# Side-chain preferences of a minibinder against the valyl-tRNA synthetase modifier

The target, the valyl-tRNA synthetase modifier, has the sequence: MKKLFAVLILAAISTQSFAMRNSMCEAKQDQREYDNCYNLAINGGMTRMKGNYSRIMSSSNVPQNEKDVIPKFHKKWLKEVEKQCGNDSVCFYDNLSDRNMEIERYMVKYNLTPM

The starting design, a 71-residue minibinder, is: MKSATEGLPPEERREVLRRMRSALKDAVYGLMPESAPAAARAIDRLSDEELEEYYEAGAPKLIDEMREAFQ

Here is the predicted structure of the unmutated complex.
Amino acid sequence: MKKLFAVLILAAISTQSFAMRNSMCEAKQDQREYDNCYNLAINGGMTRMKGNYSRIMSSSNVPQNEKDVIPKFHKKWLKEVEKQCGNDSVCFYDNLSDRNMEIERYMVKYNLTPM
Amino acid sequence: MKSATEGLPPEERREVLRRMRSALKDAVYGLMPESAPAAARAIDRLSDEELEEYYEAGAPKLIDEMREAFQ
């Protein structure tokens, strides 16, 4: 593995070595600041996700058949993340970040500007 | 200082930078929701070099600068 993910330097040798935690939060040494940082990032990421879904659903660039299935995929994604992560905020943020990156790539495909 | 993306193939570097930009945007939407759209546009205008400087070595500095600029 290259040293390409400095934010993951302390990340172990997990099979998920390409998953990236929030490096700003991982630099916090106080547990309260660490927890607050992840809660903040989650709140921000959820706001962006909702706004990006709104842009997708309101755009004539996105085919209607794809719009019709998006709410179902979102509910499935959320259920799977809740099952996987439980109350683990770091786990939830990692999944949220990955999903937002996926949504952004989808938006770029249709010439939409992500939040 | 060495960046998180130094030595990566171009495709991998672009993905790491995209994730860094996304994390900064999460932070501004969480910290300053009313100003977040303007701050997010500023983050999108950062060059790759500027983004790397802020994300790894100075992300708190960038956040503070945006709070000050968008008060």

The site is mostly helical. Target Met20, Met24, Leu40 and Met101 offer nonpolar surface, Gly44 and Gly45 lie near Arg48 and Tyr93, and Lys28, Arg55, Glu104 and Arg105 add further charges. The binder initially approaches mainly through its first helix. All structures and outcomes here are computed, not measured in experiments.

Mutations always refer to the binder, and each mutant is compared with the parent sequence, the best design up to that point.

## 1. Glu12Asp + Asp26Glu + Tyr29Phe + Ala59Tyr

Predicted affinity falls sharply with these mutations, and no reliable complex emerges. In the parent sequence, Asp26 lies against target Gly45, forms a salt bridge with Arg48 and hydrogen-bonds to Tyr93. A longer glutamate may not fit there, although the hydroxyl lost at binder position 29 or the bulk added at 59 could also contribute.

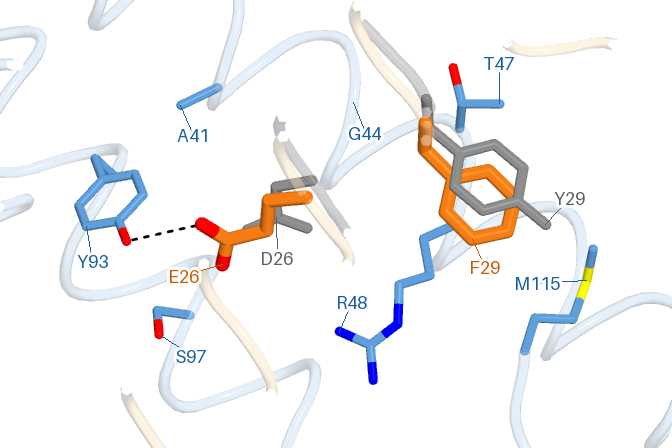
Asp26Glu and Tyr29Phe near target Arg48, Tyr93 and Met115, with old side chains in gray, new ones in orange and target residues in blue. Only one of the repeated predictions is pictured each time, with dashes for its possible hydrogen bonds; only those that persist from model to model count as bonds in the text.

## 2. Ala4Ser + Val16Ile + Lys25His + Asp26Glu

This mutant ranks far lower, and its placement is uncertain. Besides lengthening Asp26, it replaces Lys25, which runs alongside target Arg48 and hydrogen-bonds to the backbone of Met115. Histidine probably lacks that reach. Binder Val16 also touches target Met20, so no single mutation can be blamed.

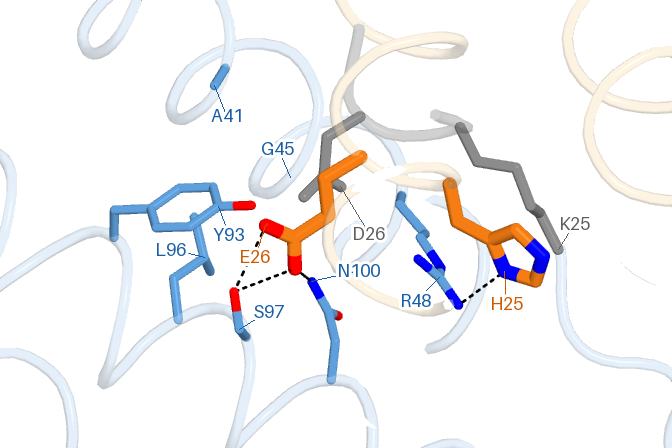
Asp26Glu and Lys25His beside target Arg48, Tyr93 and Asn100.

## 3. Thr5Ser + Lys25Leu + Asp26Tyr + Gly30Val

The combination brings a steep drop in predicted affinity, with no dependable binding mode. Leucine cannot donate the hydrogen bond of binder Lys25, and tyrosine cannot replace the salt bridge of Asp26. Valine may also crowd target Leu40 and Gly44, which the original glycine only grazes.

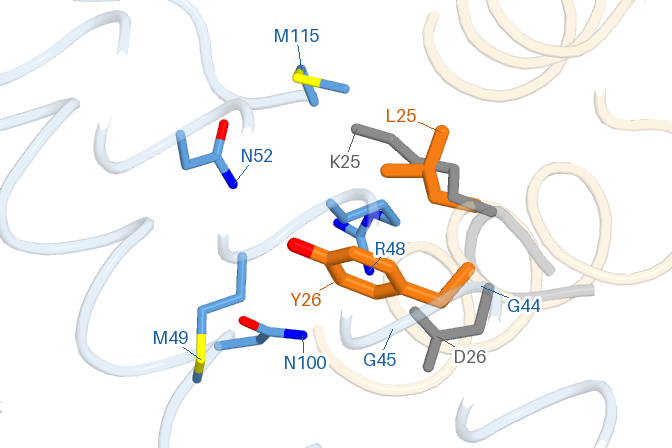
Asp26Tyr and Lys25Leu, overlaid on the parent pose, near target Gly44, Gly45 and Arg48.

## 4. Glu12Lys + Glu15Asp + Arg19Lys + Lys25Gly

These mutations rank far below the parent sequence and leave the complex poorly defined. Binder positions 15 and 19 keep the charges that pair with target Arg105 and Asp98, though with shorter reach. Glycine removes the Lys25 side chain and tends to destabilize helices, making it a plausible but unisolated cause.

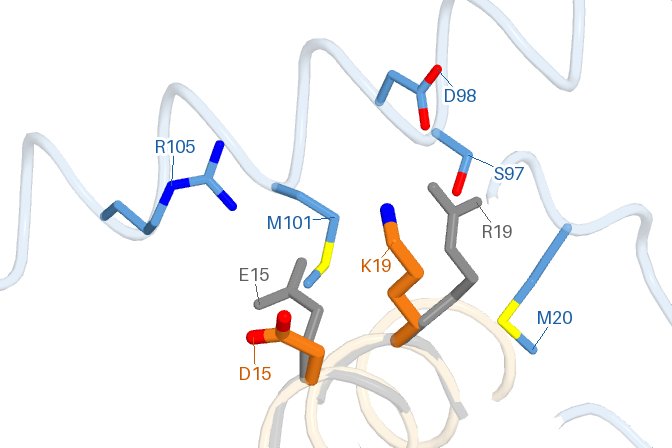
Arg19Lys and Glu15Asp, overlaid on the parent pose, with target Asp98, Met101 and Arg105.

## 5. Pro37Glu

Predicted affinity rises with Pro37Glu. The proline, in the second helix, makes no lasting contact, whereas glutamate forms a salt bridge with target Arg55. Binder Arg41 also comes to touch target Thr113 and hydrogen-bond to the Pro114 backbone, despite approaching the like-charged Arg55. The new ion pair probably helps secure this helix, and the mutant becomes the parent sequence.

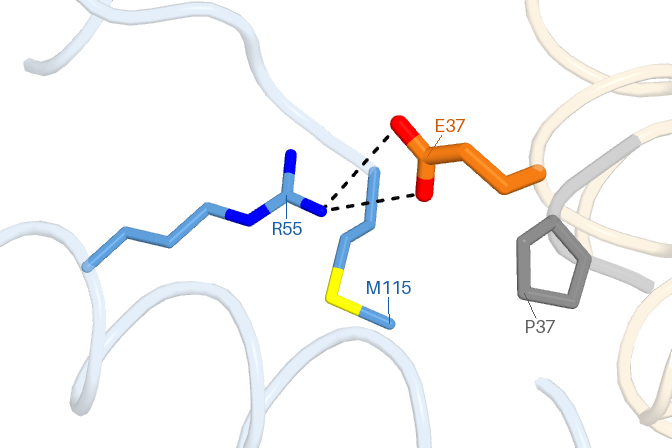
Pro37Glu with target Arg55 and Met115.

## 6. Arg18His + Gly30Phe + Glu37Phe + Ala59Leu

This set ranks lower. Phe37 rests against target Arg55, Thr113 and Met115 but gives up the salt bridge. Binder Phe30 reaches target Leu40 while binder Leu31 loses it, and His18 and Leu59 keep their predecessors' nonpolar contacts. The added hydrophobic surface seems not to repay what is lost.

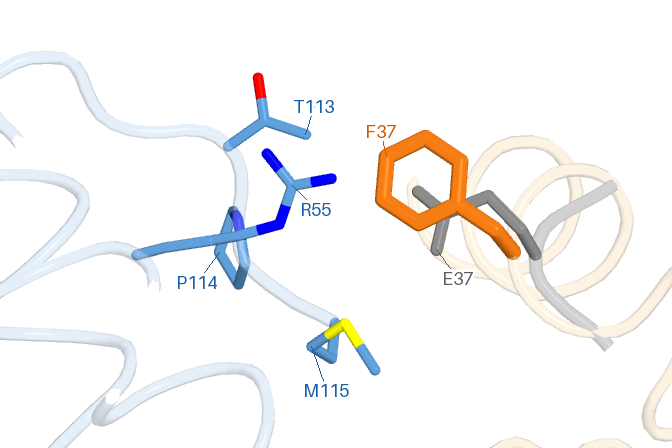
Glu37Phe against target Arg55, Thr113 and Met115.

## 7. Arg19Ala + Ala23Pro + Gly30Glu + Ala59Lys

Predicted affinity falls a long way for this mutant, which cannot be placed with confidence. Alanine strips away the side chain that meets target Met20, Asp98 and Met101. Proline, lacking a backbone amide hydrogen, probably distorts the main binding helix, and the new charges may add to the damage.

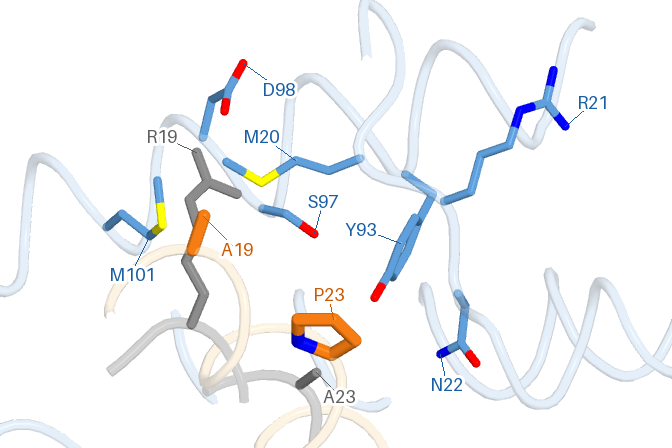
Arg19Ala and Ala23Pro near target Met20, Asp98 and Met101.

## 8. Ala23Gly + Leu24Ile + Lys25Arg + Tyr29Ser

A much lower ranking follows from these mutations, without a trustworthy pose. Serine cannot cover target Gly44, Arg48 and Met115 as binder Tyr29 does. Arginine keeps the charge of Lys25, which by now also pairs with target Glu104, but changes its shape. Glycine and isoleucine may further unsettle the helix.

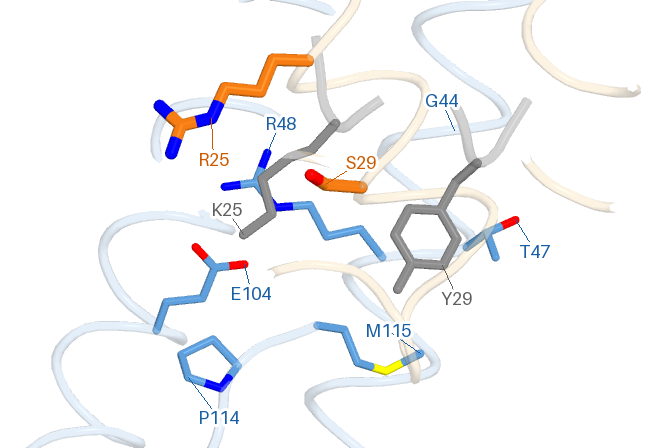
Lys25Arg and Tyr29Ser among target Gly44, Arg48, Glu104 and Met115.

## 9. Ala23Val + Leu31Ile + Arg41Met + Ala59Glu

Together these raise predicted affinity, and all are carried forward. Val23 meets target Asn22 more fully than alanine does, Ile31 retains target Leu40, and Glu59 adds a salt bridge to target Lys28. Met41 abandons the arginine's contacts but also ends its closeness to target Arg55. Better charge matching may explain the gain, even though binder Lys25 loses its pairing with target Glu104.

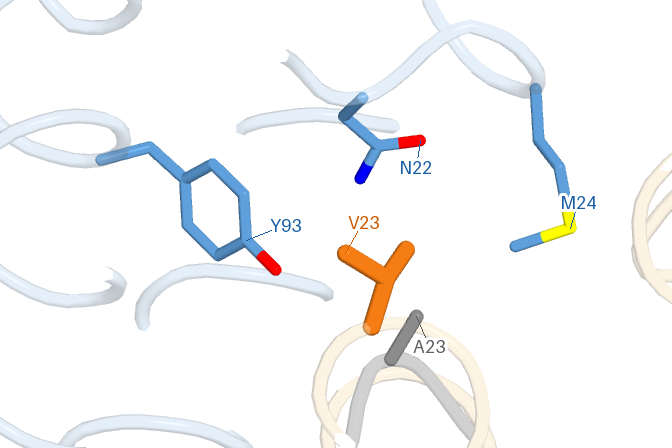
Ala23Val beside target Asn22, Met24 and Tyr93.

## 10. Tyr55Phe

Tyr55Phe lowers predicted affinity. Binder Tyr55 hydrogen-bonds to both the side chain and the backbone of target Ser23, while phenylalanine merely brushes it. Contacts from binder Leu24, Ile31 and Glu59 disappear too, suggesting that the hydroxyl helps position the whole binder.

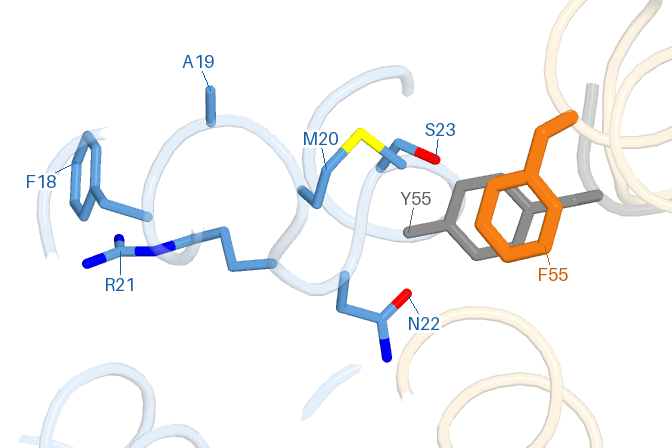
Tyr55Phe near target Met20, Asn22 and Ser23.

## 11. Asp26Gly + Glu59Asn

The pair ranks far lower and yields no credible complex. Both mutations remove a negative charge, one facing target Arg48 and the other target Lys28. Since the starting design docks without an acid at position 59, losing Asp26 is the likelier cause.

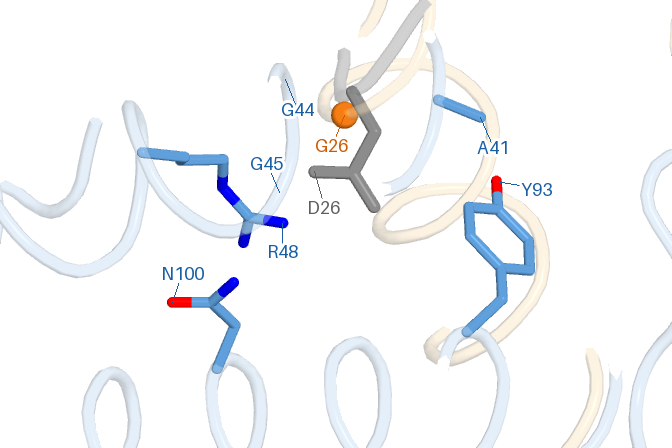
Asp26Gly facing target Gly45, Arg48 and Tyr93.

## 12. Arg18Phe + Arg19His

With these mutations the design ranks higher and becomes the parent sequence. Phe18 spreads across target Met101, Glu104 and Arg105, removing a positive charge from beside Arg105. His19 gives up polar bonds to target Ser97 and Asp98 but lies against Met20 and Met101. Binder Lys25 regains target Glu104, while binder Tyr55 keeps its hydrogen bond only to the backbone of target Ser23. Rings appear to suit this methionine-rich patch, though their separate effects are unknown.

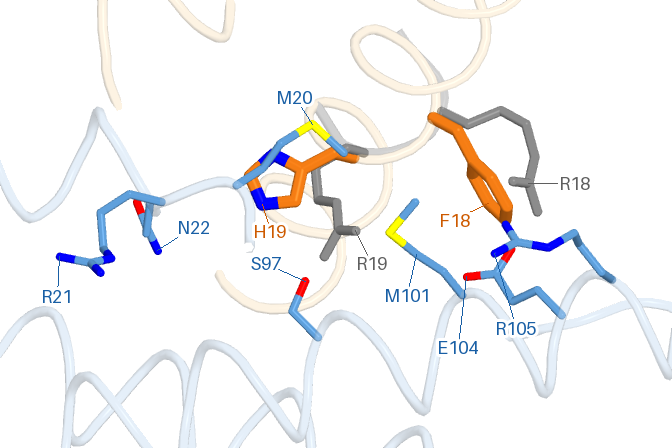
Arg19His and Arg18Phe over target Met20, Met101, Glu104 and Arg105.

## 13. Glu15Asp + Asp26Glu + Ile31Thr + Glu37Gln

Predicted affinity drops heavily, conservative as these mutations look. Asp15 still pairs with target Arg105, but Glu26 keeps only target Tyr93, losing Gly45 and the Arg48 salt bridge. Thr31 scarcely reaches target Leu40, and neutral Gln37 forfeits the bridge to target Arg55. The losses probably accumulate.

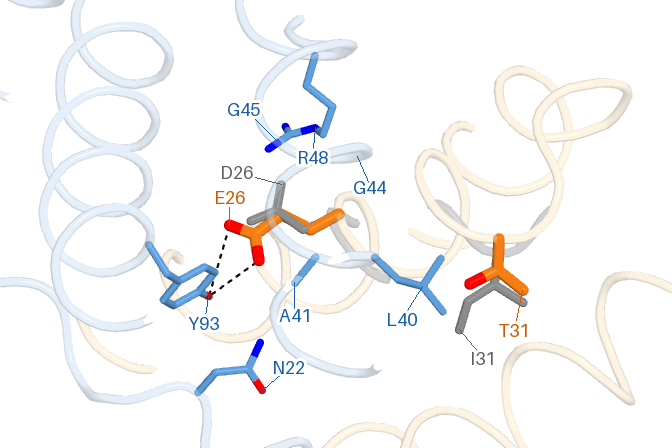
Asp26Glu and Ile31Thr near target Leu40, Arg48 and Tyr93.

## 14. Asp44Ser

Asp44Ser leaves the ranking essentially unchanged and is not adopted. The aspartate only skims target Pro114 and serine makes no persistent contact, as befits a peripheral position.

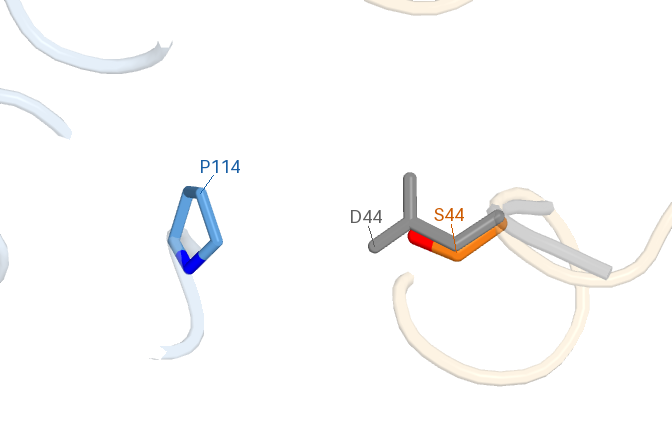
Asp44Ser beside target Pro114.

## 15. Leu24His + Glu59Leu

This mutant ranks far lower. The more polar His24 loses the leucine's contact with target Met24, and Leu59 cannot pair with target Lys28. The binder shifts, and its Lys25, Ile31 and Tyr55 each lose an interaction, suggesting that one or both original residues help hold its orientation.

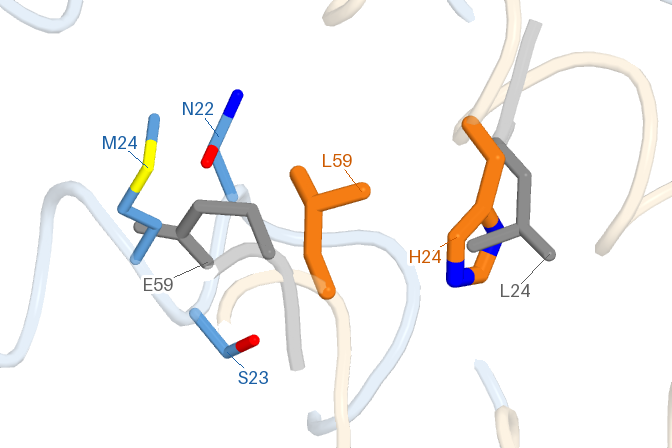
Glu59Leu and Leu24His near target Asn22, Ser23 and Met24, with the old binder overlaid on the new pose.

## 16. Met41Arg + Glu59Leu

Predicted affinity falls steeply with this pair. Arg41 recovers target Thr113 and Pro114, along with its proximity to Arg55, while Leu59 forfeits the bridge to target Lys28. Binder Leu24 loses target Met24, and binder Lys25 its hydrogen bond to target Met115. An earlier parent sequence accommodates Arg41, so suspicion falls more on Glu59Leu, which is never tested alone.

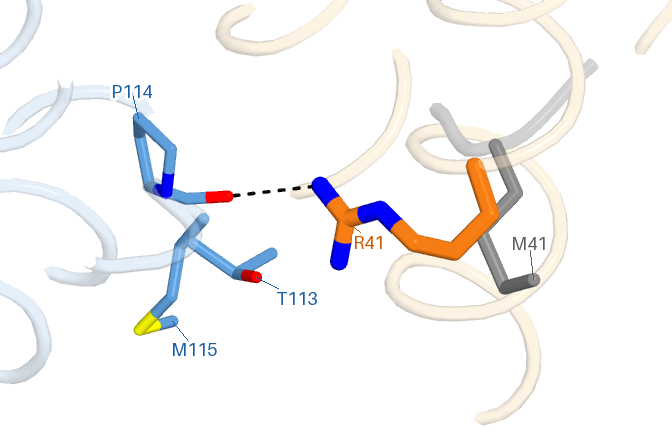
Met41Arg near target Thr113, Pro114 and Met115, with the old binder overlaid on the new pose.

## 17. Lys25Phe

Lys25Phe alone ranks far lower, with no reliable pose. Although the lysine sits near the like-charged target Arg48, it bonds to target Glu104 and the Met115 backbone. Phenylalanine can do neither, and the result suggests that these polar links outweigh the repulsion.

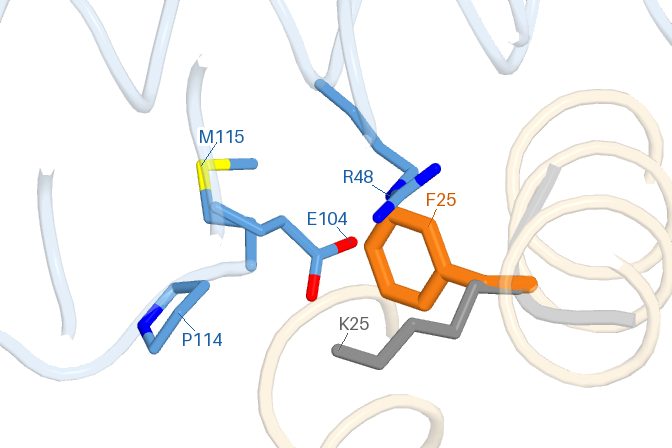
Lys25Phe, overlaid on the parent pose, among target Arg48, Glu104 and Met115.

## What the predictions favor

The best design overall is mutant 12, which carries Arg18Phe + Arg19His + Ala23Val + Leu31Ile + Pro37Glu + Arg41Met + Ala59Glu. It ranks far above the start and has a confidently predicted interface.

Its sequence is: MKSATEGLPPEERREVLFHMRSVLKDAVYGIMPESAEAAAMAIDRLSDEELEEYYEAGEPKLIDEMREAFQ

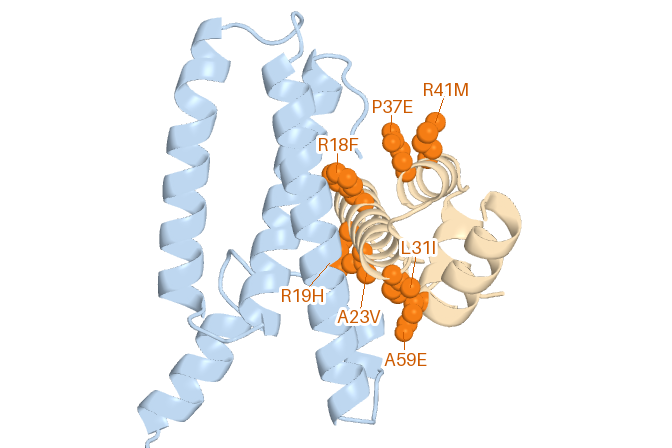
The final complex, with the target in pale blue, the binder in pale orange and side chains that differ from the start as orange spheres.

The predictions favor a helix centred on binder Lys25 and Asp26: a long amine reaching target Glu104 and the Met115 backbone, and a short acid meeting target Arg48 and Tyr93. Every mutant altering either ranks far lower, although only Lys25 is changed alone.

Around this centre, the preferred binder side chains are largely nonpolar or aromatic: Phe18 and His19 over target Met101, Val23 at target Tyr93, Leu24 at target Met24, Tyr29 across target Gly44 and Arg48, and Ile31 at target Leu40. Toward the edges, the models favor glutamates at binder positions 37 and 59, facing target Arg55 and Lys28, and a tyrosine hydroxyl at binder position 55 for target Ser23. Single mutations support Glu37 and Tyr55, while the other preferences rest on combined changes.

The same predictions argue against lengthening or neutralizing Asp26, replacing Lys25, trading the outer salt bridges for hydrophobic bulk, making the leucine or isoleucine contacts polar, and introducing proline or glycine into the middle of the binding helix.